The binder covers a patch of a DNA alkylation repair enzyme from an Acidobacteriota bacterium, where a loop near the start of the chain adjoins helices bearing both hydrophobic and charged side chains.

Target sequence: MVAERRLGASVPDMRKIAKELGRDHKLALELWKKGIPEARILAAMIDEPEKLTEKQMEDWVKDINSWDICDQVCANLFEKNAFAWKKILDWSEREEEFVKRTAFALIACLAWHDKEAEDEKFIKLFPVIRRGAADERNFVKKAVNINLTQPKDTSAEKFKNLRSTNACRLF

Starting binder, an 85-residue minibinder: SLGTVMLLYIVRDVLLARKNPSPEAAKKQRAVMRKELRKEANRLVEEAGPDDPEAEKREKKRRVDIYLDMLREVDEAEEAAAAAQ

Modelled complex:
């Protein structure tokens, strides 16, 4: 992979900057346009999830070209927007490698963070995860595996409960 | 950290752009800010590693040059896009 244009700012420092800036949707849009990884992560930290449109989600997911931007954008922004579940279904079938990867990163984020979502929503995603497991592209395969292997201390209670059912045949 | 200072430069640049400066004024402001950023980044390299080997300090300074070149390229691309408007 070609070396990415990175500034080297740490995530904790980005969070400090985000806290000082506060929530600012217009600023988030302008930061994203800079095309620099840390500015895009910061944009996701300061954006206002309620103002996020489907068009913005499509534009931003097509710009994602690394796993760390993908994960931060999902955790800080996409998972907090009501369209997240709809986009998982759409993006999991896309040809663009990082768009499809984002679908599975987003599933993992919701599984870990959305304590209020019904188990049925996650059960409906098992066929999606199973179909994704056939993808041999490295970044997609790794994101799907997060959902299958349940990382240490990050396994969502909802995925643990769902794995105890017969719906999880991807073993 | 060096990356944090450079990220703050980008934030400041975006905030200043909200004032809708002329293309020429924006270009001058960015040039001044990059010069100030280089000075601050070099100072941080010297302060952050008083016990660092000279080779490590030299490598950090090389990284500063790489990062400033990257920021200049981003600025020049935006200035070209604005001129095409």
């Amino acid at each position: 992979m070609v070396a990415e244009r990175r500034l080297g700012a740490s995530v904790p420092d980005m969070r400090k900057i985000a806290k000082e800036l506060g929530r600012d949707h217009k600023l988030a849009l302008e930061l994203w346009k800079k095309g620099i990884p840390e500015a895009r992560i910061l944009a996701a930290m300061i954006d206002e999830p309620e103002k996020l449109t489907e068009k913005q989600m499509e534009d931003w997911v097509k710009d994602i070209n690394s796993w760390d931007i993908c994960d931060q954008v999902c955790a800080n922004l996409f998972e907090k927007n009501a369209f997240a579940w709809k986009k998982i279904l759409d993006w999991s079938e896309r040809e663009e490698e990082f768009v499809k990867r984002t679908a599975f990163a987003l599933i993992a984020c919701l599984a870990w963070h959305d304590k209020e979502a019904e188990d049925e929503k996650f059960i409906k995603l098992f066929p999606v995860i199973r179909r994704g497991a056939a993808d041999e592209r490295n970044f997609v395969k790794k994101a799907v595996n997060i959902n299958l292997t349940q990382p240490k201390d990050t396994s969502a209670e909802k995925f643990k409960n769902l794995r105890s059912t017969n719906a999880c045949r991807l073993f | 950290s060096l990356g944090t200072v450079m990220l703050l430069y980008i934030v400041r640049d975006v905030l200043l752009a909200r004032k809708n400066p002329s293309p020429e004024a924006a270009k001058k402001q960015r040039a001044v800010m990059r010069k100030e950023l280089r000075k601050e980044a070099n100072r941080l390299v010297e302060e952050a590693g008083p016990d660092d080997p000279e080779a490590e300090k030299r490598e950090k300074k090389r990284r500063v040059d790489i990062y400033l070149d990257m920021l200049r390229e981003v600025d020049e691309a935006e200035e070209a896009a604005a001129a095409a408007q």

At the outset, the binder's first helix lies across target I17, L21, L27 and I36, with salt bridges to target D24 and K34, while its third helix reaches target R5. All structures and outcomes here are computed by prediction, and none is measured. Each round mutates the best design so far, called the parent.

## Round 1: L16F

Binder L16, in the first helix, has no lasting contact with the target. After L16F, the binder is predicted to bind tighter, and the mutation is kept.

F16 makes no lasting contact either, so its effect is probably indirect. Binder L7, V14 and R18 gain contacts with target M14, K34 and E30, respectively, while binder T4 loses its hydrogen bond to target D13.

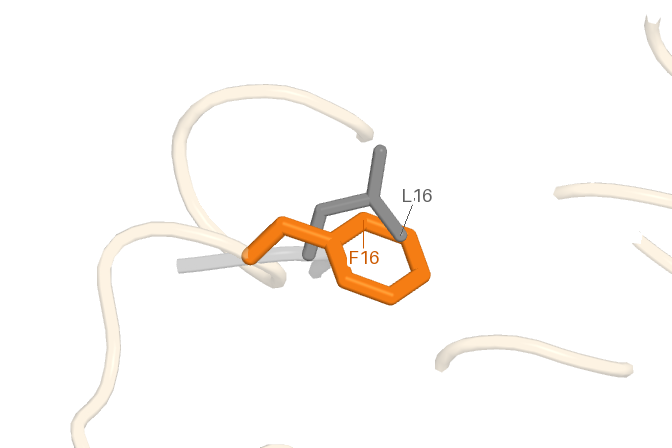
L16F, with the old side chain gray and the new one orange; target residues, blue in these close-ups, are too distant to appear. The close-ups each come from a single predicted structure, whose polar contacts are dashed; the text follows the consensus of the predictions, so the two can differ.

## Round 2: K39P and V74S

Binder K39, in the second helix, forms a salt bridge with target D13; V74, in the third, has no steady partner. In the presence of K39P and V74S, predicted binding is enhanced, and both are kept.

P39 gives up the bridge, but binder T4 recovers its hydrogen bond to target D13, and S74 forms one with target K34. These bonds may outweigh the loss, though neither mutation can be credited alone.

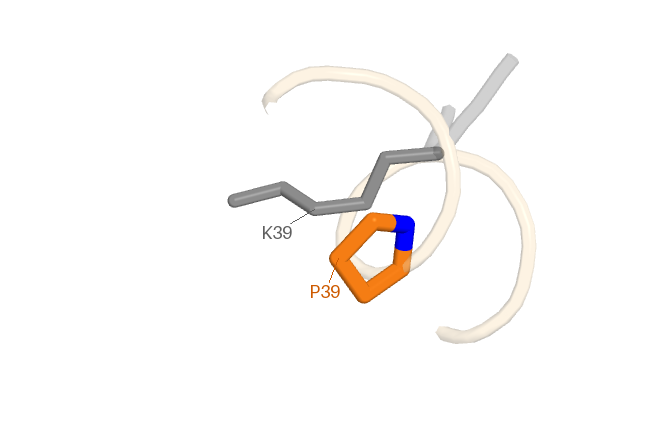
K39P, with the old binder laid onto the new pose and no target residue near enough to draw.

## Round 3: R63Q

Binder R63, in the third helix, rests against target L7 and G8. The computed verdict on R63Q is a loss, so the parent stays.

Q63 keeps the contact with target L7 but not G8. Arginine may suit this loop better than the shorter, neutral glutamine, though the contacts leave the cause open.

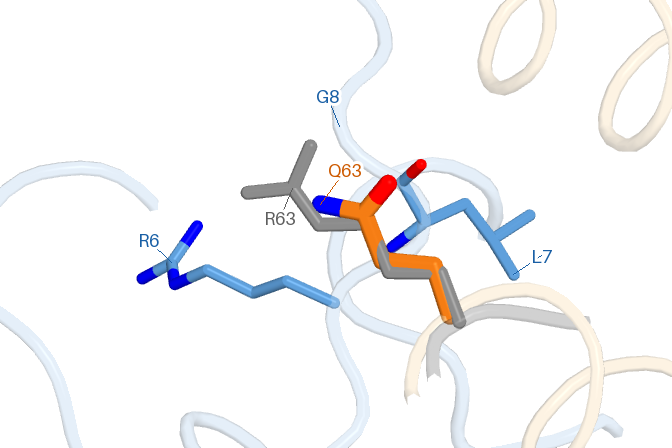
R63Q beside target R6, L7 and G8.

## Round 4: R30K and R63V

Binder R30, in the second helix, sits near the like-charged target K34, and R63 meets target L7 and G8. The R30K and R63V variant roughly keeps the parent's predicted strength and is not adopted.

K30 has no steady contact, and V63 touches only target L7. Binder R62 gains a hydrogen bond to the target R6 backbone, while binder D13 and S74 lose their bonds to target K34. Gains and losses may cancel. Losing the G8 contact evidently need not cost anything overall.

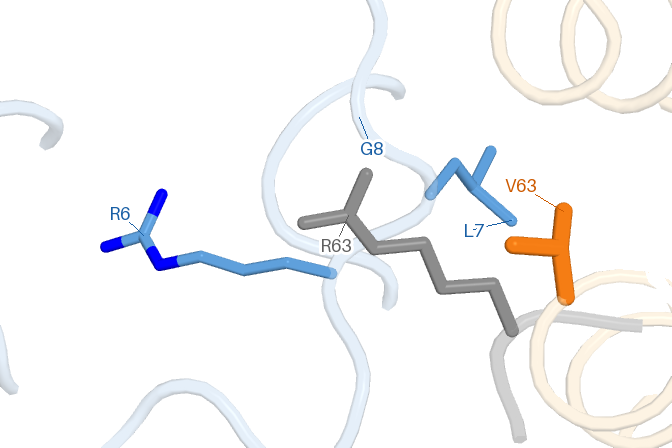
R63V beside target R6, L7 and G8.

## Round 5: S1T and R18V

Binder S1, at the chain's tip, grazes target G8 and D13; R18, in the first helix, pairs with target D24. Following S1T and R18V, the target is expected to be bound far worse, and both are discarded.

T1 grazes the same residues, while V18 lies against target K26 and E30. A short hydrocarbon cannot balance the carboxylates here, a plausible cost, although S1T may contribute.

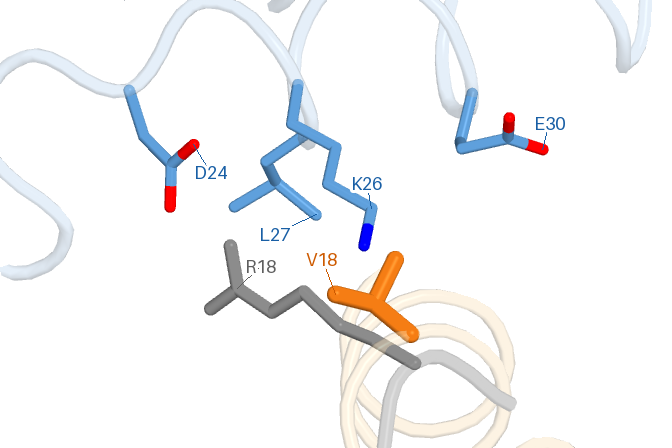
R18V among target D24, K26, L27 and E30.

## Round 6: S1Y and I66T

Binder S1 lightly touches target G8 and D13, and I66, in the third helix, leans on target R5. For predicted binding, S1Y with I66T is strongly detrimental, and the parent stands.

Y1 finds no steady partner, while T66 still meets target R5. Threonine offers less nonpolar surface to the arginine's hydrocarbon stem, but the contacts hardly explain so large a drop.

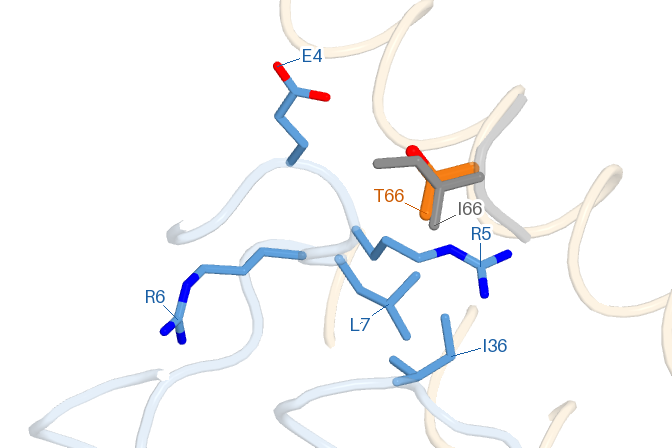
I66T with target E4, R5, R6, L7 and I36.

## Round 7: M70Q and S74V

In the third helix, binder M70 lies against target K34 and I36, and S74 hydrogen-bonds to K34. After M70Q and S74V, the modelled binding is much looser, so neither is kept.

Q70 only brushes target E4 and R5, and V74, lacking a hydroxyl, only brushes target K34 and I36. Losing both nonpolar cover and a hydrogen bond probably loosens this helix's hold.

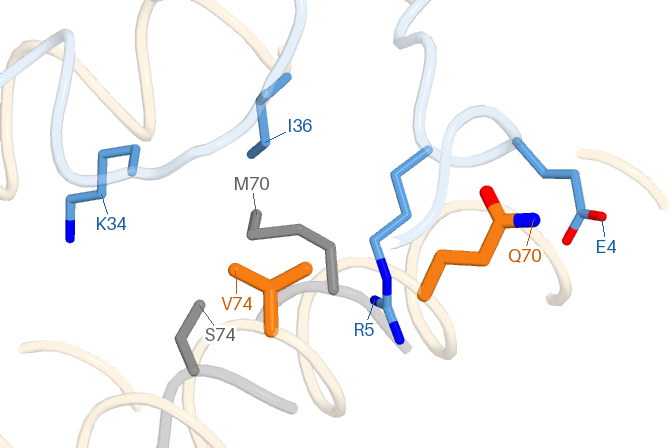
M70Q and S74V near target E4, R5, K34 and I36, with the old binder laid onto the new pose.

## Round 8: G3K and L15M

In the first helix, binder G3 skims target L7, G8 and A9, and L15 contacts target L27. With G3K and L15M present, predicted binding is greatly diminished, and the pair is dropped.

The complex cannot be modelled reliably, so new contacts are unknown. Glycine lets a helix approach another backbone closely, and lysine may simply not fit.

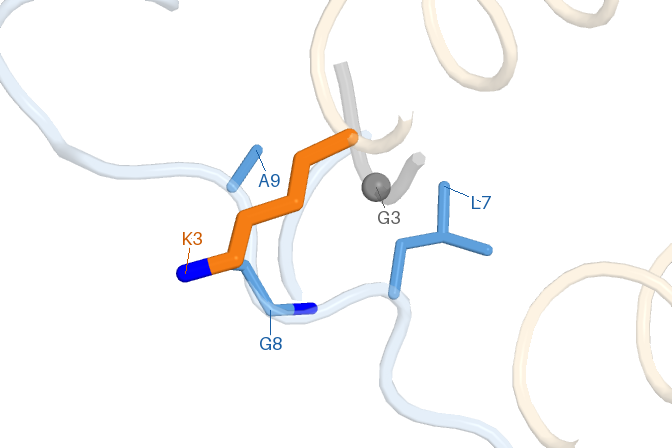
G3K beside target L7, G8 and A9.

## Round 9: D69E and E73D

In the third helix, binder D69 grazes target R5, and E73 forms a salt bridge with it. D69E with E73D is computed to be a loss, leaving the parent in place.

E69 has no steady contact, and D73 only brushes target R5. Binder M70 and S74 also lose touch with target K34. The charges are unchanged, which suggests that reach matters: aspartate is one carbon shorter than glutamate.

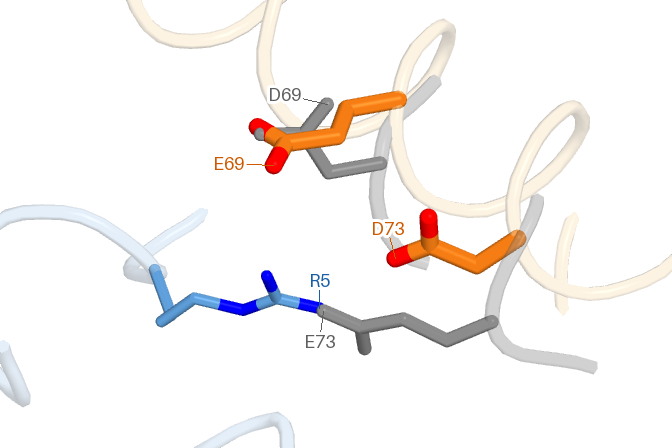
E73D and D69E around target R5.

## Round 10: V14M and L15M

Binder V14, in the first helix, touches target L27 and E30, and its neighbor L15 also meets L27. The V14M and L15M variant loses much predicted strength against the parent and is set aside.

M15 retains target L27, and M14 adds target L31 and K34. However, binder I10 leaves target I36, and binder D13 loses its bridge to target K34. The added bulk may displace neighboring contacts.

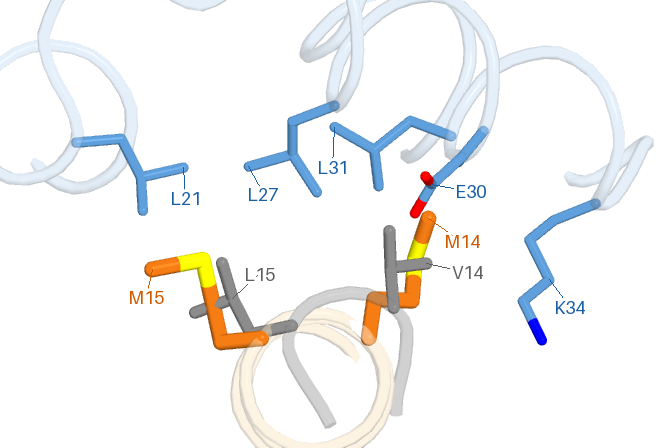
V14M and L15M among target L21, L27, E30, L31 and K34.

## Round 11: G3F and M6I

Binder G3 lies close to target L7, G8 and A9, and M6, a helical turn along, contacts target L7. Following G3F and M6I, binding is expected to be far worse, and neither is retained.

No trustworthy arrangement emerges. Two chemically different large residues at position 3 now share this result, suggesting a lack of room, though each comes with another mutation.

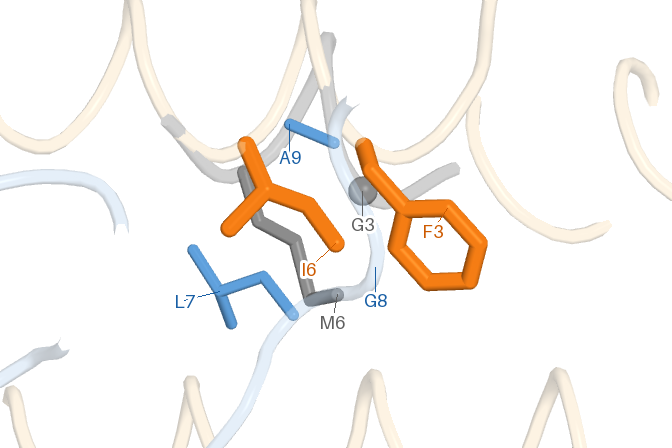
G3F and M6I beside target L7, G8 and A9.

## Round 12: L15F and M70R

Binder L15 contacts target L27, and M70 covers target K34 and I36. For modelled binding, L15F with M70R is highly detrimental, so the parent is unchanged.

F15 touches both target L21 and L27, but R70 merely grazes target R5. Like glutamine, arginine abandons target I36, hinting that position 70 needs a nonpolar side chain. A cost from L15F remains possible.

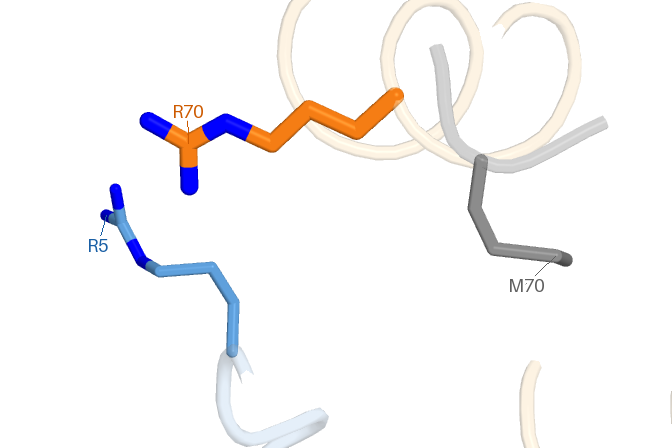
M70R near target R5, with the old binder laid onto the new pose.

## Round 13: R63F and I66E

Binder R63 adjoins target L7 and G8, and I66 rests on target R5. After R63F and I66E, the binder is predicted to bind much more loosely, and both are rejected.

F63 meets target R5 and L7, and E66 forms a salt bridge with R5. Yet binder E73 loses its own bridge to that arginine, and M70 leaves target K34 and I36. The new pairing may come at the expense of a better arrangement.

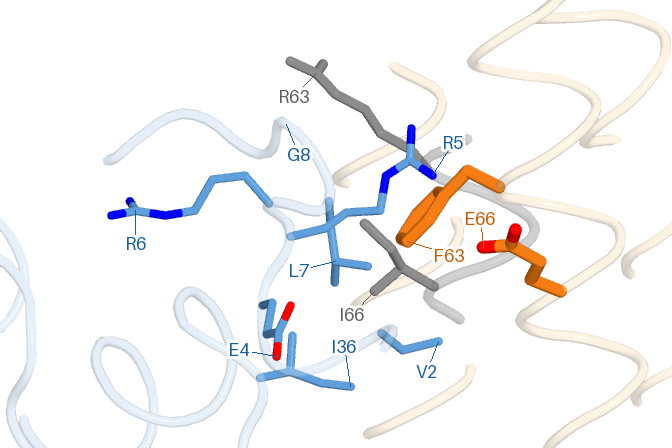
R63F and I66E with target V2, E4, R5, R6, L7, G8 and I36.

## Round 14: L7M and R62F

Binder L7, in the first helix, nestles among target I17, E38, A39 and L42; R62, in the third, hydrogen-bonds to the target E4 backbone. In the presence of L7M and R62F, computed binding falls sharply, and the parent remains.

The placement is too uncertain to assign contacts. Methionine may fit the pocket less well than branched leucine, and phenylalanine's side chain cannot donate the hydrogen bond; either could matter.

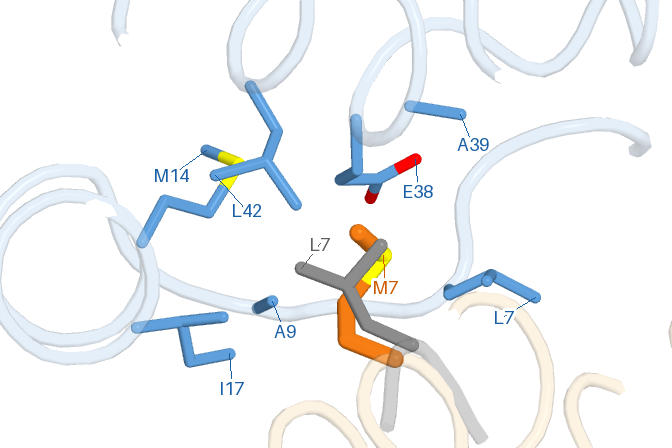
L7M among target L7, A9, M14, I17, E38, A39 and L42.

## Round 15: L8R and D13Y

In the first helix, binder L8 touches target I17, and binder D13 pairs with target K34. The predicted verdict on L8R with D13Y is a large gain, and this variant becomes the parent.

R8 keeps the contact with target I17 and adds a salt bridge to target E20, despite the like-charged target K16 nearby. Y13 only grazes target K34, while binder R18 gains a bridge to target E30. Arginine's nonpolar stem and charged tip plausibly suit the edge of a hydrophobic patch, but its effect is not isolated.

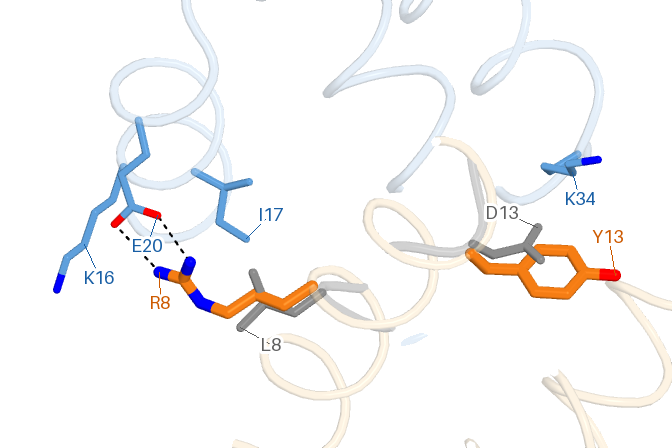
L8R and D13Y with target K16, I17, E20 and K34.

## Round 16: V45A and Y67F

Binder V45, in the second helix, has no steady target contact. Y67, in the third, touches target R6 and L7 and hydrogen-bonds to the R6 backbone. The V45A and Y67F variant gains predicted strength over the parent and replaces it.

A45 remains out of contact, F67 keeps only target L7, and binder I10 gains target A39. The tyrosine's hydrogen bond seems dispensable, but the contacts do not clearly explain the improvement.

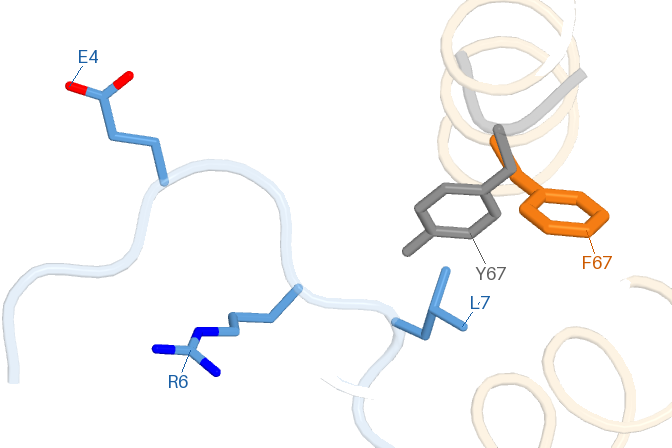
Y67F beside target E4, R6 and L7.

## Round 17: I10S and R18F

Binder I10, in the first helix, contacts target I36 and A39. R18 bridges to target E30 while lying against the like-charged target K26. Following I10S and R18F, the target is expected to be bound about as well as before, and the parent is retained.

S10 only brushes target L7, L31 and I36, while F18 spreads over target K26, L27 and E30. Unlike the smaller valine, the ring may supply enough surface to offset the lost bridge, and it carries no charge to repel target K26.

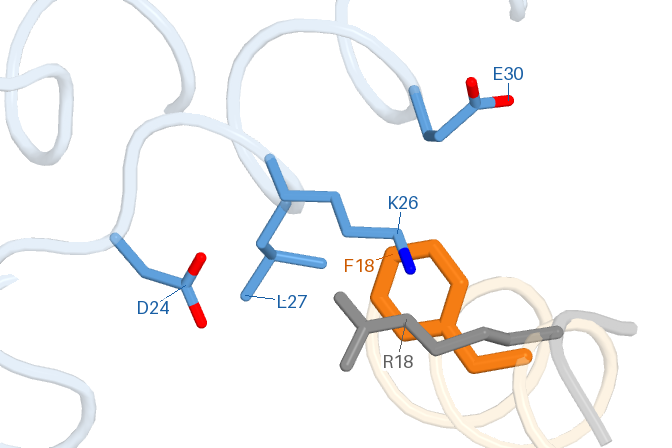
R18F among target D24, K26, L27 and E30.

## The best design and its interface

The best design comes from round 16 and carries L8R, D13Y, L16F, K39P, V45A, Y67F and V74S. It is predicted to bind far better than the starting binder, with a confidently modelled interface.

Final sequence: SLGTVMLRYIVRYVLFARKNPSPEAAKKQRAVMRKELRPEANRLAEEAGPDDPEAEKREKKRRVDIFLDMLRESDEAEEAAAAAQ

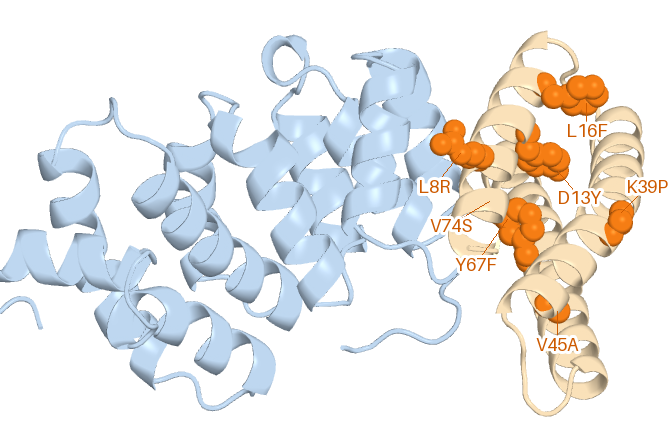
The whole final complex, with the target pale blue, the binder pale orange and side chains that differ from the start as orange spheres.

The predictions favor a first helix with a nonpolar face: binder L7 among target I17, A39 and L42, V11 against target L21, and V14 and L15 over target L27. Binder I10 covers target I36 and A39, though serine is tolerated alongside R18F. Long or polar side chains line the edges, with binder T4 bonding to target D13, R8 to target E20, and R18 to target E30.

On the third helix, they favor nonpolar M70 against target I36 and F67 against target L7, with R63 bonding to the target L7 backbone. Position 73 seems to need glutamate's reach to pair with target R5, while binder S74, D75 and E78 offer a hydroxyl and negative charges to target K34.

The predictions disfavor bulk at binder position 3, methionine at 7, 14 or 15, polar replacements at 66 or 70, valine at 18 and glutamine at 63. Only the last is tested alone, so the other cautions are inferences from paired mutations.